Client: The target is a putative pterin-4-alpha-carbinolamine dehydratase from Sphingomonadales.

Target sequence: MVERLSELDRDEALDGLTEWDWDESRDAISRRFVFADFNEAFGFMTRVALLAEKADHHPEWSNVWNRVDIVLTTHDAGGLSARDIDMAEAIDALVG

Starting minibinder: DKFSDDEIVDIYAEDAEELAEELEEAIEEGAKRFVIHPSSSEHLLEALQASGRFAASNPDLEIIYKFLN

This is the structural model for those sequences.
Amino acid sequence: MVERLSELDRDEALDGLTEWDWDESRDAISRRFVFADFNEAFGFMTRVALLAEKADHHPEWSNVWNRVDIVLTTHDAGGLSARDIDMAEAIDALVG
Amino acid sequence: DKFSDDEIVDIYAEDAEELAEELEEAIEEGAKRFVIHPSSSEHLLEALQASGRFAASNPDLEIIYKFLN
Repeated sequence: MVERLSELDRDEALDGLTEWDWDESRDAISRRFVFADFNEAFGFMTRVALLAEKADHHPEWSNVWNRVDIVLTTHDAGGLSARDIDMAEAIDALVG
Repeated sequence: DKFSDDEIVDIYAEDAEELAEELEEAIEEGAKRFVIHPSSSEHLLEALQASGRFAASNPDLEIIYKFLN
């Protein structure tokens, strides 16, 4: 069973994820990625899909041409869990 | 067209060929916004394969990937 982060642990984790916005109403984090073109966006999405498969943890996400919006939360935890934090860090590493 | 710009078409097809056929038909009928519901990592990768060629040639499409669990 995956546990929802305490307020303290959440706040500490988010201090390290400065590019991600926290949505209090869903207890989710989100980040918008904009690429030069669709080719770059598609490559990024493929890499994220492989990260999600490996972690068995999938973001909610959307794509409009060169833009990818990613939302992370853990349904079984009722909000953010360590799995979301780990995924956000792995995704950030893909873009540098 | 059969769809307005703000209508969302939900697609539940699980393999790339069926998903591509549903996307193509809906796009021809004017749909611009899609939600694809992968049920596993394998289905997500197939969904990316099927939708990518349409997204590449139709820059106004919005494709949402919503994993059910």

Consultant: All structures and binding effects here are computed, and would need experiments to confirm them.

Client: Rate isoleucine in place of Ala55 with leucine in place of Phe67. The original binder residues touch target Phe38 and His58, respectively.

Consultant: Harmful, the predictions suggest. The mutant has no reliable bound structure, so contacts cannot explain why.

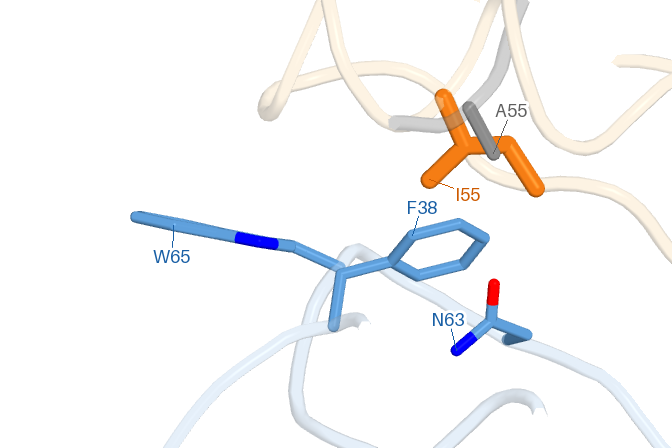
Isoleucine in place of Ala55 near target Phe38, Asn63 and Trp65, with the old side chain gray, the new orange and target residues blue. The close-ups each come from a single predicted structure, whose polar contacts are dashed; only those that persist from model to model count as bonds in the text.

Client: Would lysine in place of Ala56, asparagine in place of Leu61 and methionine in place of Phe67 be a step backward? Ala56 meets target Phe38, Leu61 grazes target Asn63 through Trp65, and Phe67 meets target His58.

Consultant: Yes, predicted binding worsens greatly. Placement is uncertain, and no single edit can be blamed.

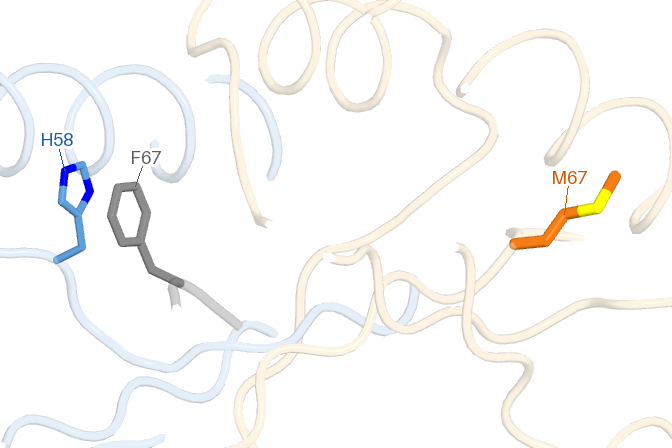
Methionine in place of Phe67, overlaid on the earlier pose beside target His58.

Client: Does alanine in place of Gly52, with serine in place of Phe67, compromise binding? Gly52 skims target Phe38 and Phe42, while Phe67 touches target His58.

Consultant: No, it's a predicted improvement, and becomes the parent sequence. Ala52 rests against target Phe42, and its methyl plausibly suits both that hydrophobic patch and its own helix. Ser67 hydrogen-bonds to target His58's backbone, and binder Lys66 gains a salt bridge with target Glu60, so credit is unresolved.

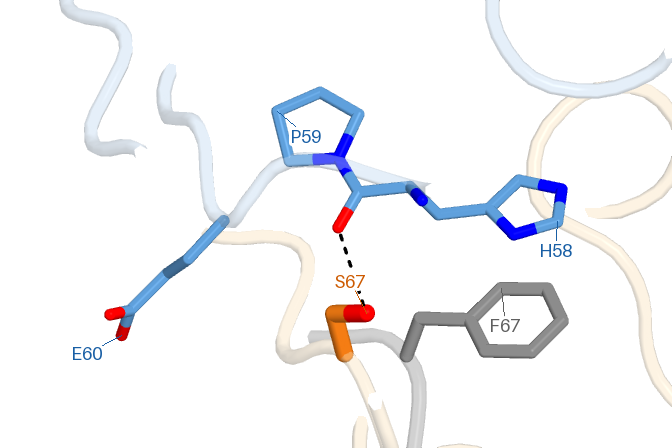
Serine in place of Phe67 near target His58, Pro59 and Glu60.

Client: Do asparagine in place of His37, tyrosine in place of Pro38 and arginine in place of Gln49 reduce affinity? None of the old residues steadily contacts the target.

Consultant: No, modelled affinity increases, and all three carry forward. Only Tyr38 reaches the target, lying against His58 and hydrogen-bonding to it. Replacing proline may also suit this binder strand, though no edit is isolated.

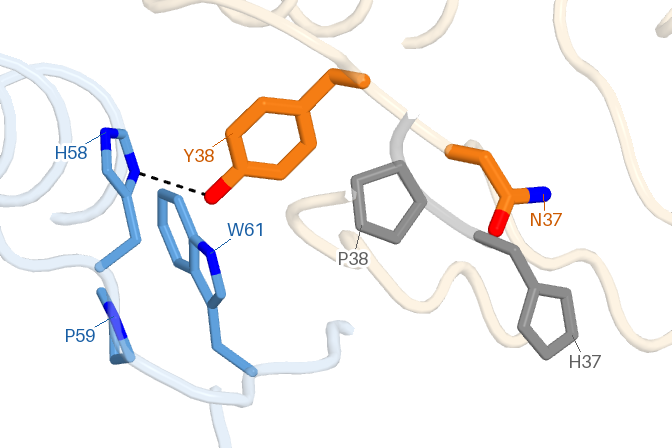
Tyrosine in place of Pro38 and asparagine in place of His37, with target His58, Pro59 and Trp61.

Client: With phenylalanine in place of Tyr38, threonine in place of Pro59 and leucine in place of Ile63, does binding go down? Tyr38 engages target His58, Pro59 touches target Trp65, and Ile63 pairs backbones with target Asn63.

Consultant: No, it stays about level in the predictions, so the parent sequence stands. Binder Phe38 keeps the ring contact without the hydrogen bond, while binder Ser41 gains one to target His58, perhaps compensating. Thr59 and Leu63 preserve the old contacts.

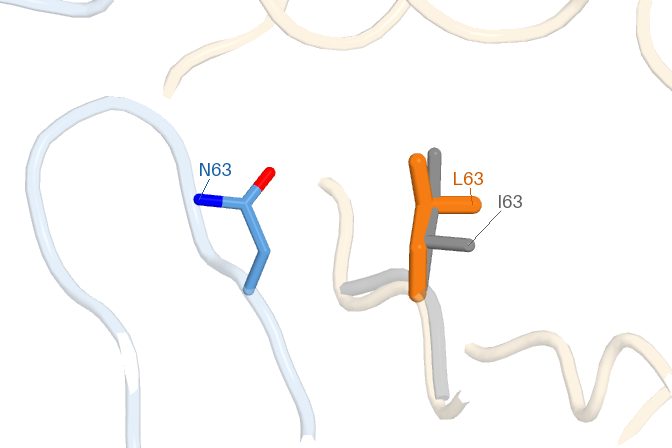
Leucine in place of Ile63 beside target Asn63.

Client: Characterise leucine in place of Pro59, which touches target Trp65, with phenylalanine in place of Ser67, which touches target His58.

Consultant: Improved binding, as computed, and both edits are kept. Each retains its partner, and binder Tyr38 adds a hydrogen bond to target Trp61. Larger nonpolar side chains may cover the target's rings better, though either edit could be responsible.

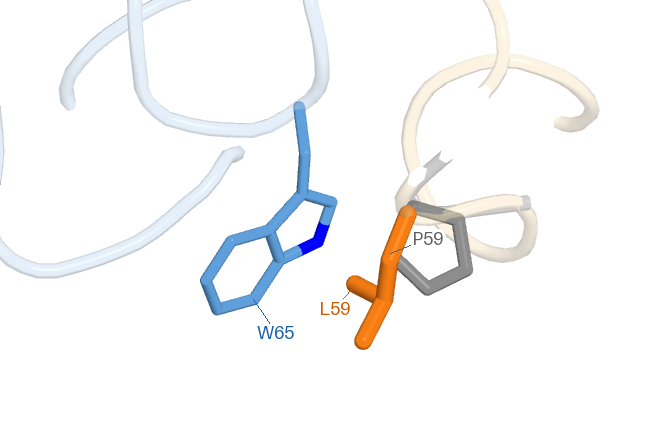
Leucine in place of Pro59 beside target Trp65.

Client: Rate valine in place of Ala55, against target Phe38, with glutamine in place of Phe67, against target His58.

Consultant: Very harmful, by prediction. Both contacts persist, but hydrogen bonds from binder Tyr38 to target Trp61 and binder Ala56 to target Trp65 disappear. Branched valine may fit this helix site poorly, though glutamine could contribute.

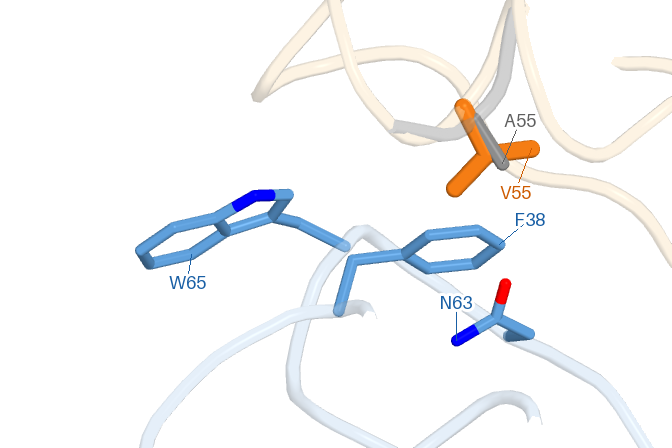
Valine in place of Ala55 near target Phe38, Asn63 and Trp65.

Client: Would valine in place of Asp60, a loop residue just brushing target Val64, be a step backward?

Consultant: Yes, expected binding worsens sharply. Valine makes no firmer contact, while binder Ala56 loses target Phe38 and Trp65, and binder Leu59 also loses that tryptophan. Aspartate probably supports the loop shape that positions these neighbours.

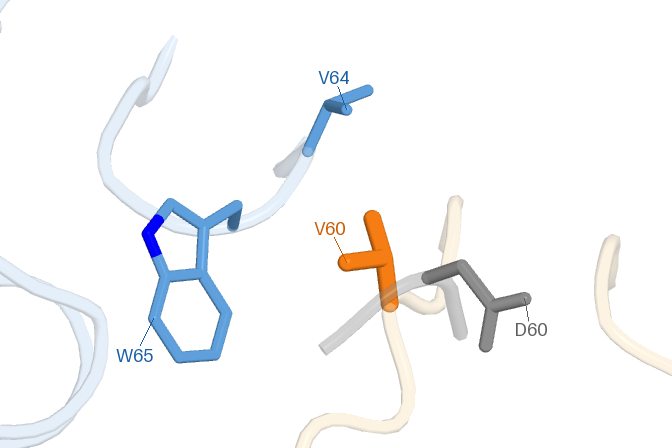
Valine in place of Asp60 near target Val64 and Trp65, with the old binder overlaid on the new pose.

Client: Does aspartate in place of Ala56, with proline in place of Leu59, compromise binding? Ala56 touches target Phe38, and its backbone hydrogen-bonds to target Trp65, which Leu59 rests against.

Consultant: Yes, severely, in the predictions. Asp56 hydrogen-bonds to target Trp65 but leaves target Phe38, binder Pro59 makes only glancing contact, and binder Tyr38 loses target His58. Reduced hydrophobic contact is a likely cause.

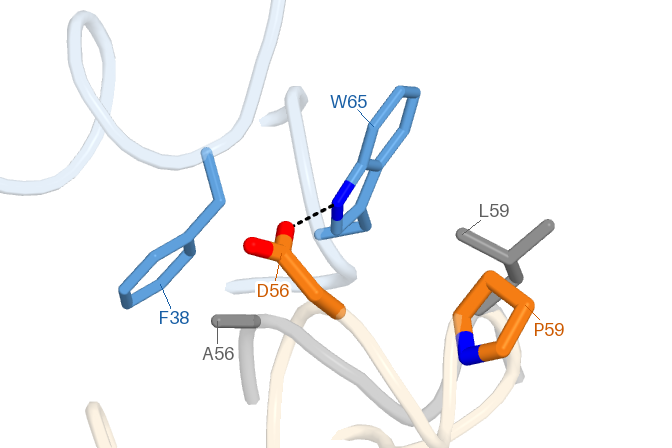
Aspartate in place of Ala56 and proline in place of Leu59 near target Phe38 and Trp65.

Client: Does histidine in place of Asn37, with proline in place of Leu59, reduce affinity? Asn37 has no lasting target partner, and Leu59 meets target Trp65.

Consultant: Yes, computed affinity decreases. His37 also lacks a partner, and proline only grazes target Val64 and Trp65, suggesting that leucine's reach matters.

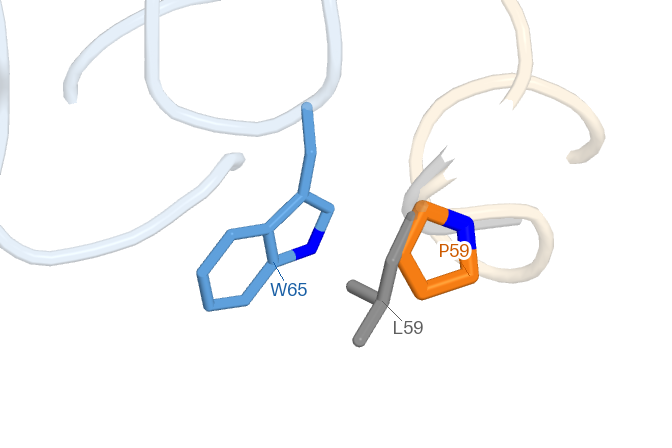
Proline in place of Leu59 beside target Trp65.

Client: With phenylalanine in place of Leu45, a helix residue scarcely reaching target Ala49, does binding go down?

Consultant: No, predicted binding goes up, and this mutant becomes the parent sequence. Phe45 settles against Ala49 and Leu50 on the target's helix, where its larger ring probably covers more nonpolar surface.

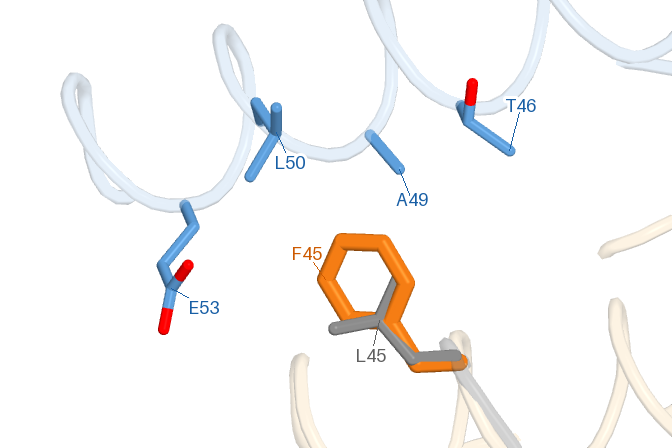
Phenylalanine in place of Leu45 near target Thr46, Ala49, Leu50 and Glu53.

Client: Characterise tyrosine in place of Ala55, which sits against target Phe38.

Consultant: Greatly impaired binding, as modelled. Tyrosine touches target Phe38, Asn63, Val64 and Trp65, and hydrogen-bonds to that asparagine's backbone. Yet binder Ala56 loses its hold on target Phe38 and Trp65, so the added bulk seemingly displaces a useful neighbour.

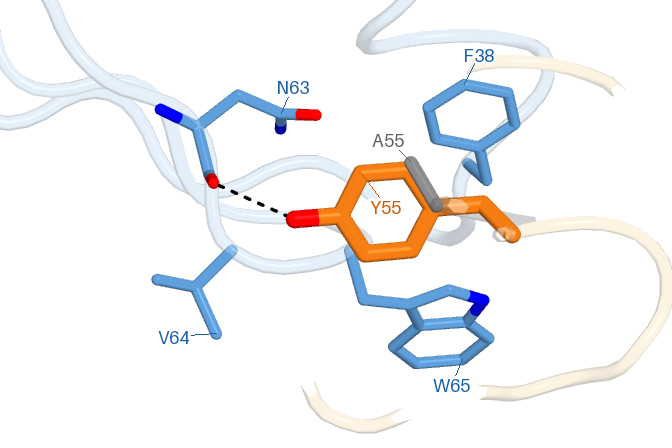
Tyrosine in place of Ala55 among target Phe38, Asn63, Val64 and Trp65.

Client: Rate leucine in place of Ile63, asparagine in place of Tyr65 and glutamine in place of Phe67. Ile63 pairs backbones with target Asn63, Tyr65 pairs with and leans on target Trp61, and Phe67 meets target His58.

Consultant: Very harmful, the predictions say, with no dependable placement. Removing both aromatic rings may undermine this strand's packing, but the edits cannot be separated.

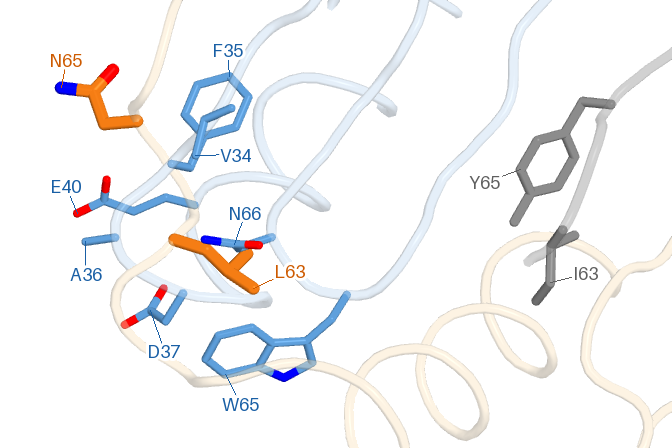
Asparagine in place of Tyr65 and leucine in place of Ile63, overlaid on the earlier pose, with target residues including Phe35, Trp65 and Asn66.

Client: Would glutamine in place of Val35, with asparagine in place of Ala56, be a step backward? Val35 lacks steady target contact, while Ala56 engages target Phe38 and Trp65.

Consultant: Yes, predicted binding is far worse. The bound arrangement is too uncertain for contacts to explain it.

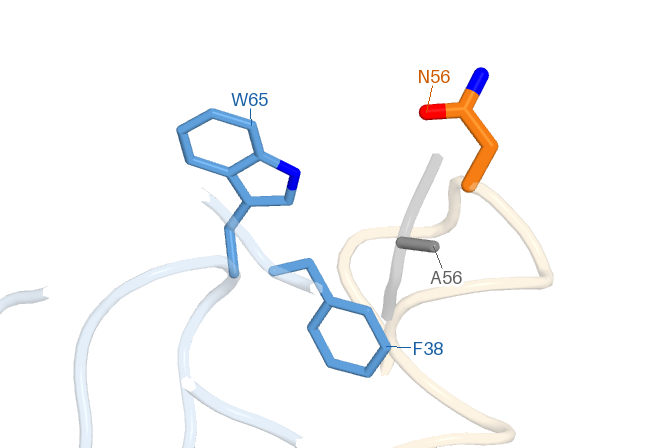
Asparagine in place of Ala56, overlaid on the earlier pose near target Phe38 and Trp65.

Client: Does arginine in place of Glu18, which has no regular target partner, compromise binding alongside that same asparagine in place of Ala56?

Consultant: No, computed binding roughly matches the parent sequence, which stays. Asn56 keeps alanine's contacts with target Phe38 and Trp65. That casts suspicion on the previous mutant's loss of Val35, which may support the binder's fold.

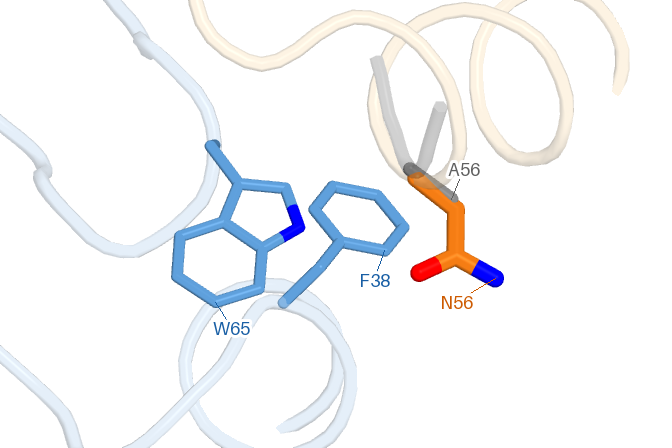
Asparagine in place of Ala56 beside target Phe38 and Trp65.

Client: Does aspartate in place of Ala56 alone, at that contact with target Phe38 and Trp65, reduce affinity?

Consultant: Yes, expected affinity decreases. Asp56 hydrogen-bonds to target Trp65 but abandons target Phe38, and binder Tyr38 again loses target His58. Since asparagine can fit, negative charge beside the aromatic patch seems likelier than size to be the problem.

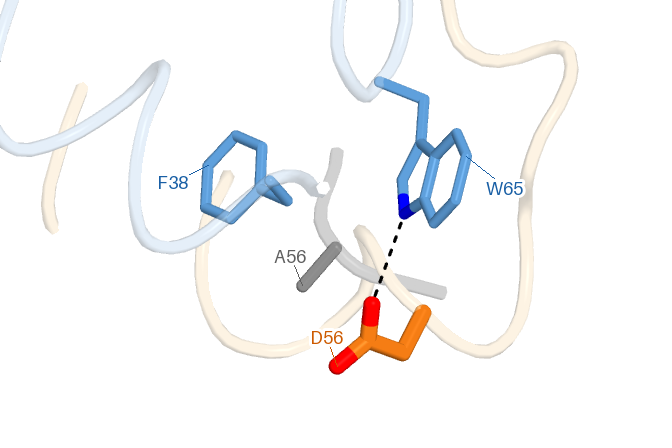
Aspartate in place of Ala56 beside target Phe38 and Trp65.

Client: Which design is best overall?

Consultant: The mutant carrying Asn37, Tyr38, Phe45, Arg49, Ala52 and Leu59, with Phe67 restored. Its interface is confidently modelled, and its predicted binding is far better than at the start.

Final sequence: DKFSDDEIVDIYAEDAEELAEELEEAIEEGAKRFVINYSSSEHLFEALRASARFAASNLDLEIIYKFLN

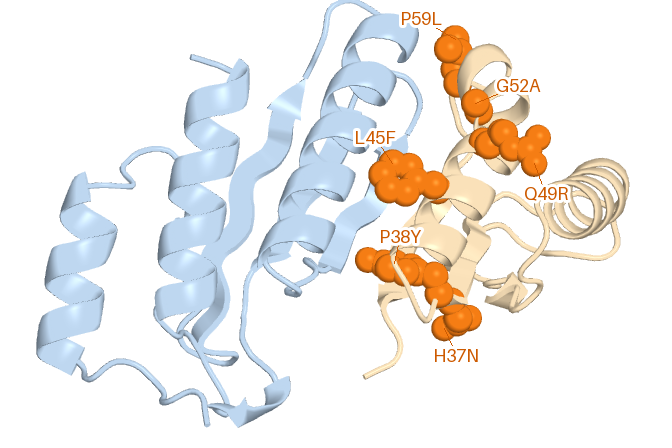
The final complex, with the target pale blue, the binder pale orange and side chains that differ from the start as orange spheres.

Client: What does this target want from a binder?

Consultant: The predictions favor a hydrophobic helix face, with Phe45 against target Ala49 and Leu50, Leu44 against target Ala49 and Trp61, and Leu48 against target Phe42 and Met45. Near target Phe38 they favor small side chains, namely binder Ala52, Ala55 and Ala56, followed by Leu59 reaching target Trp65.

They also favor a strand pairing backbones through binder Ile63 and Tyr65 with target Asn63 and Trp61, and the rings of binder Tyr38 and Phe67 beside target His58, although neither ring is tested alone. They argue against bulk at binder position 55, charge at 56 and valine in place of Asp60 and, less certainly, against proline at 59 or polar replacements for Val35 and Tyr65.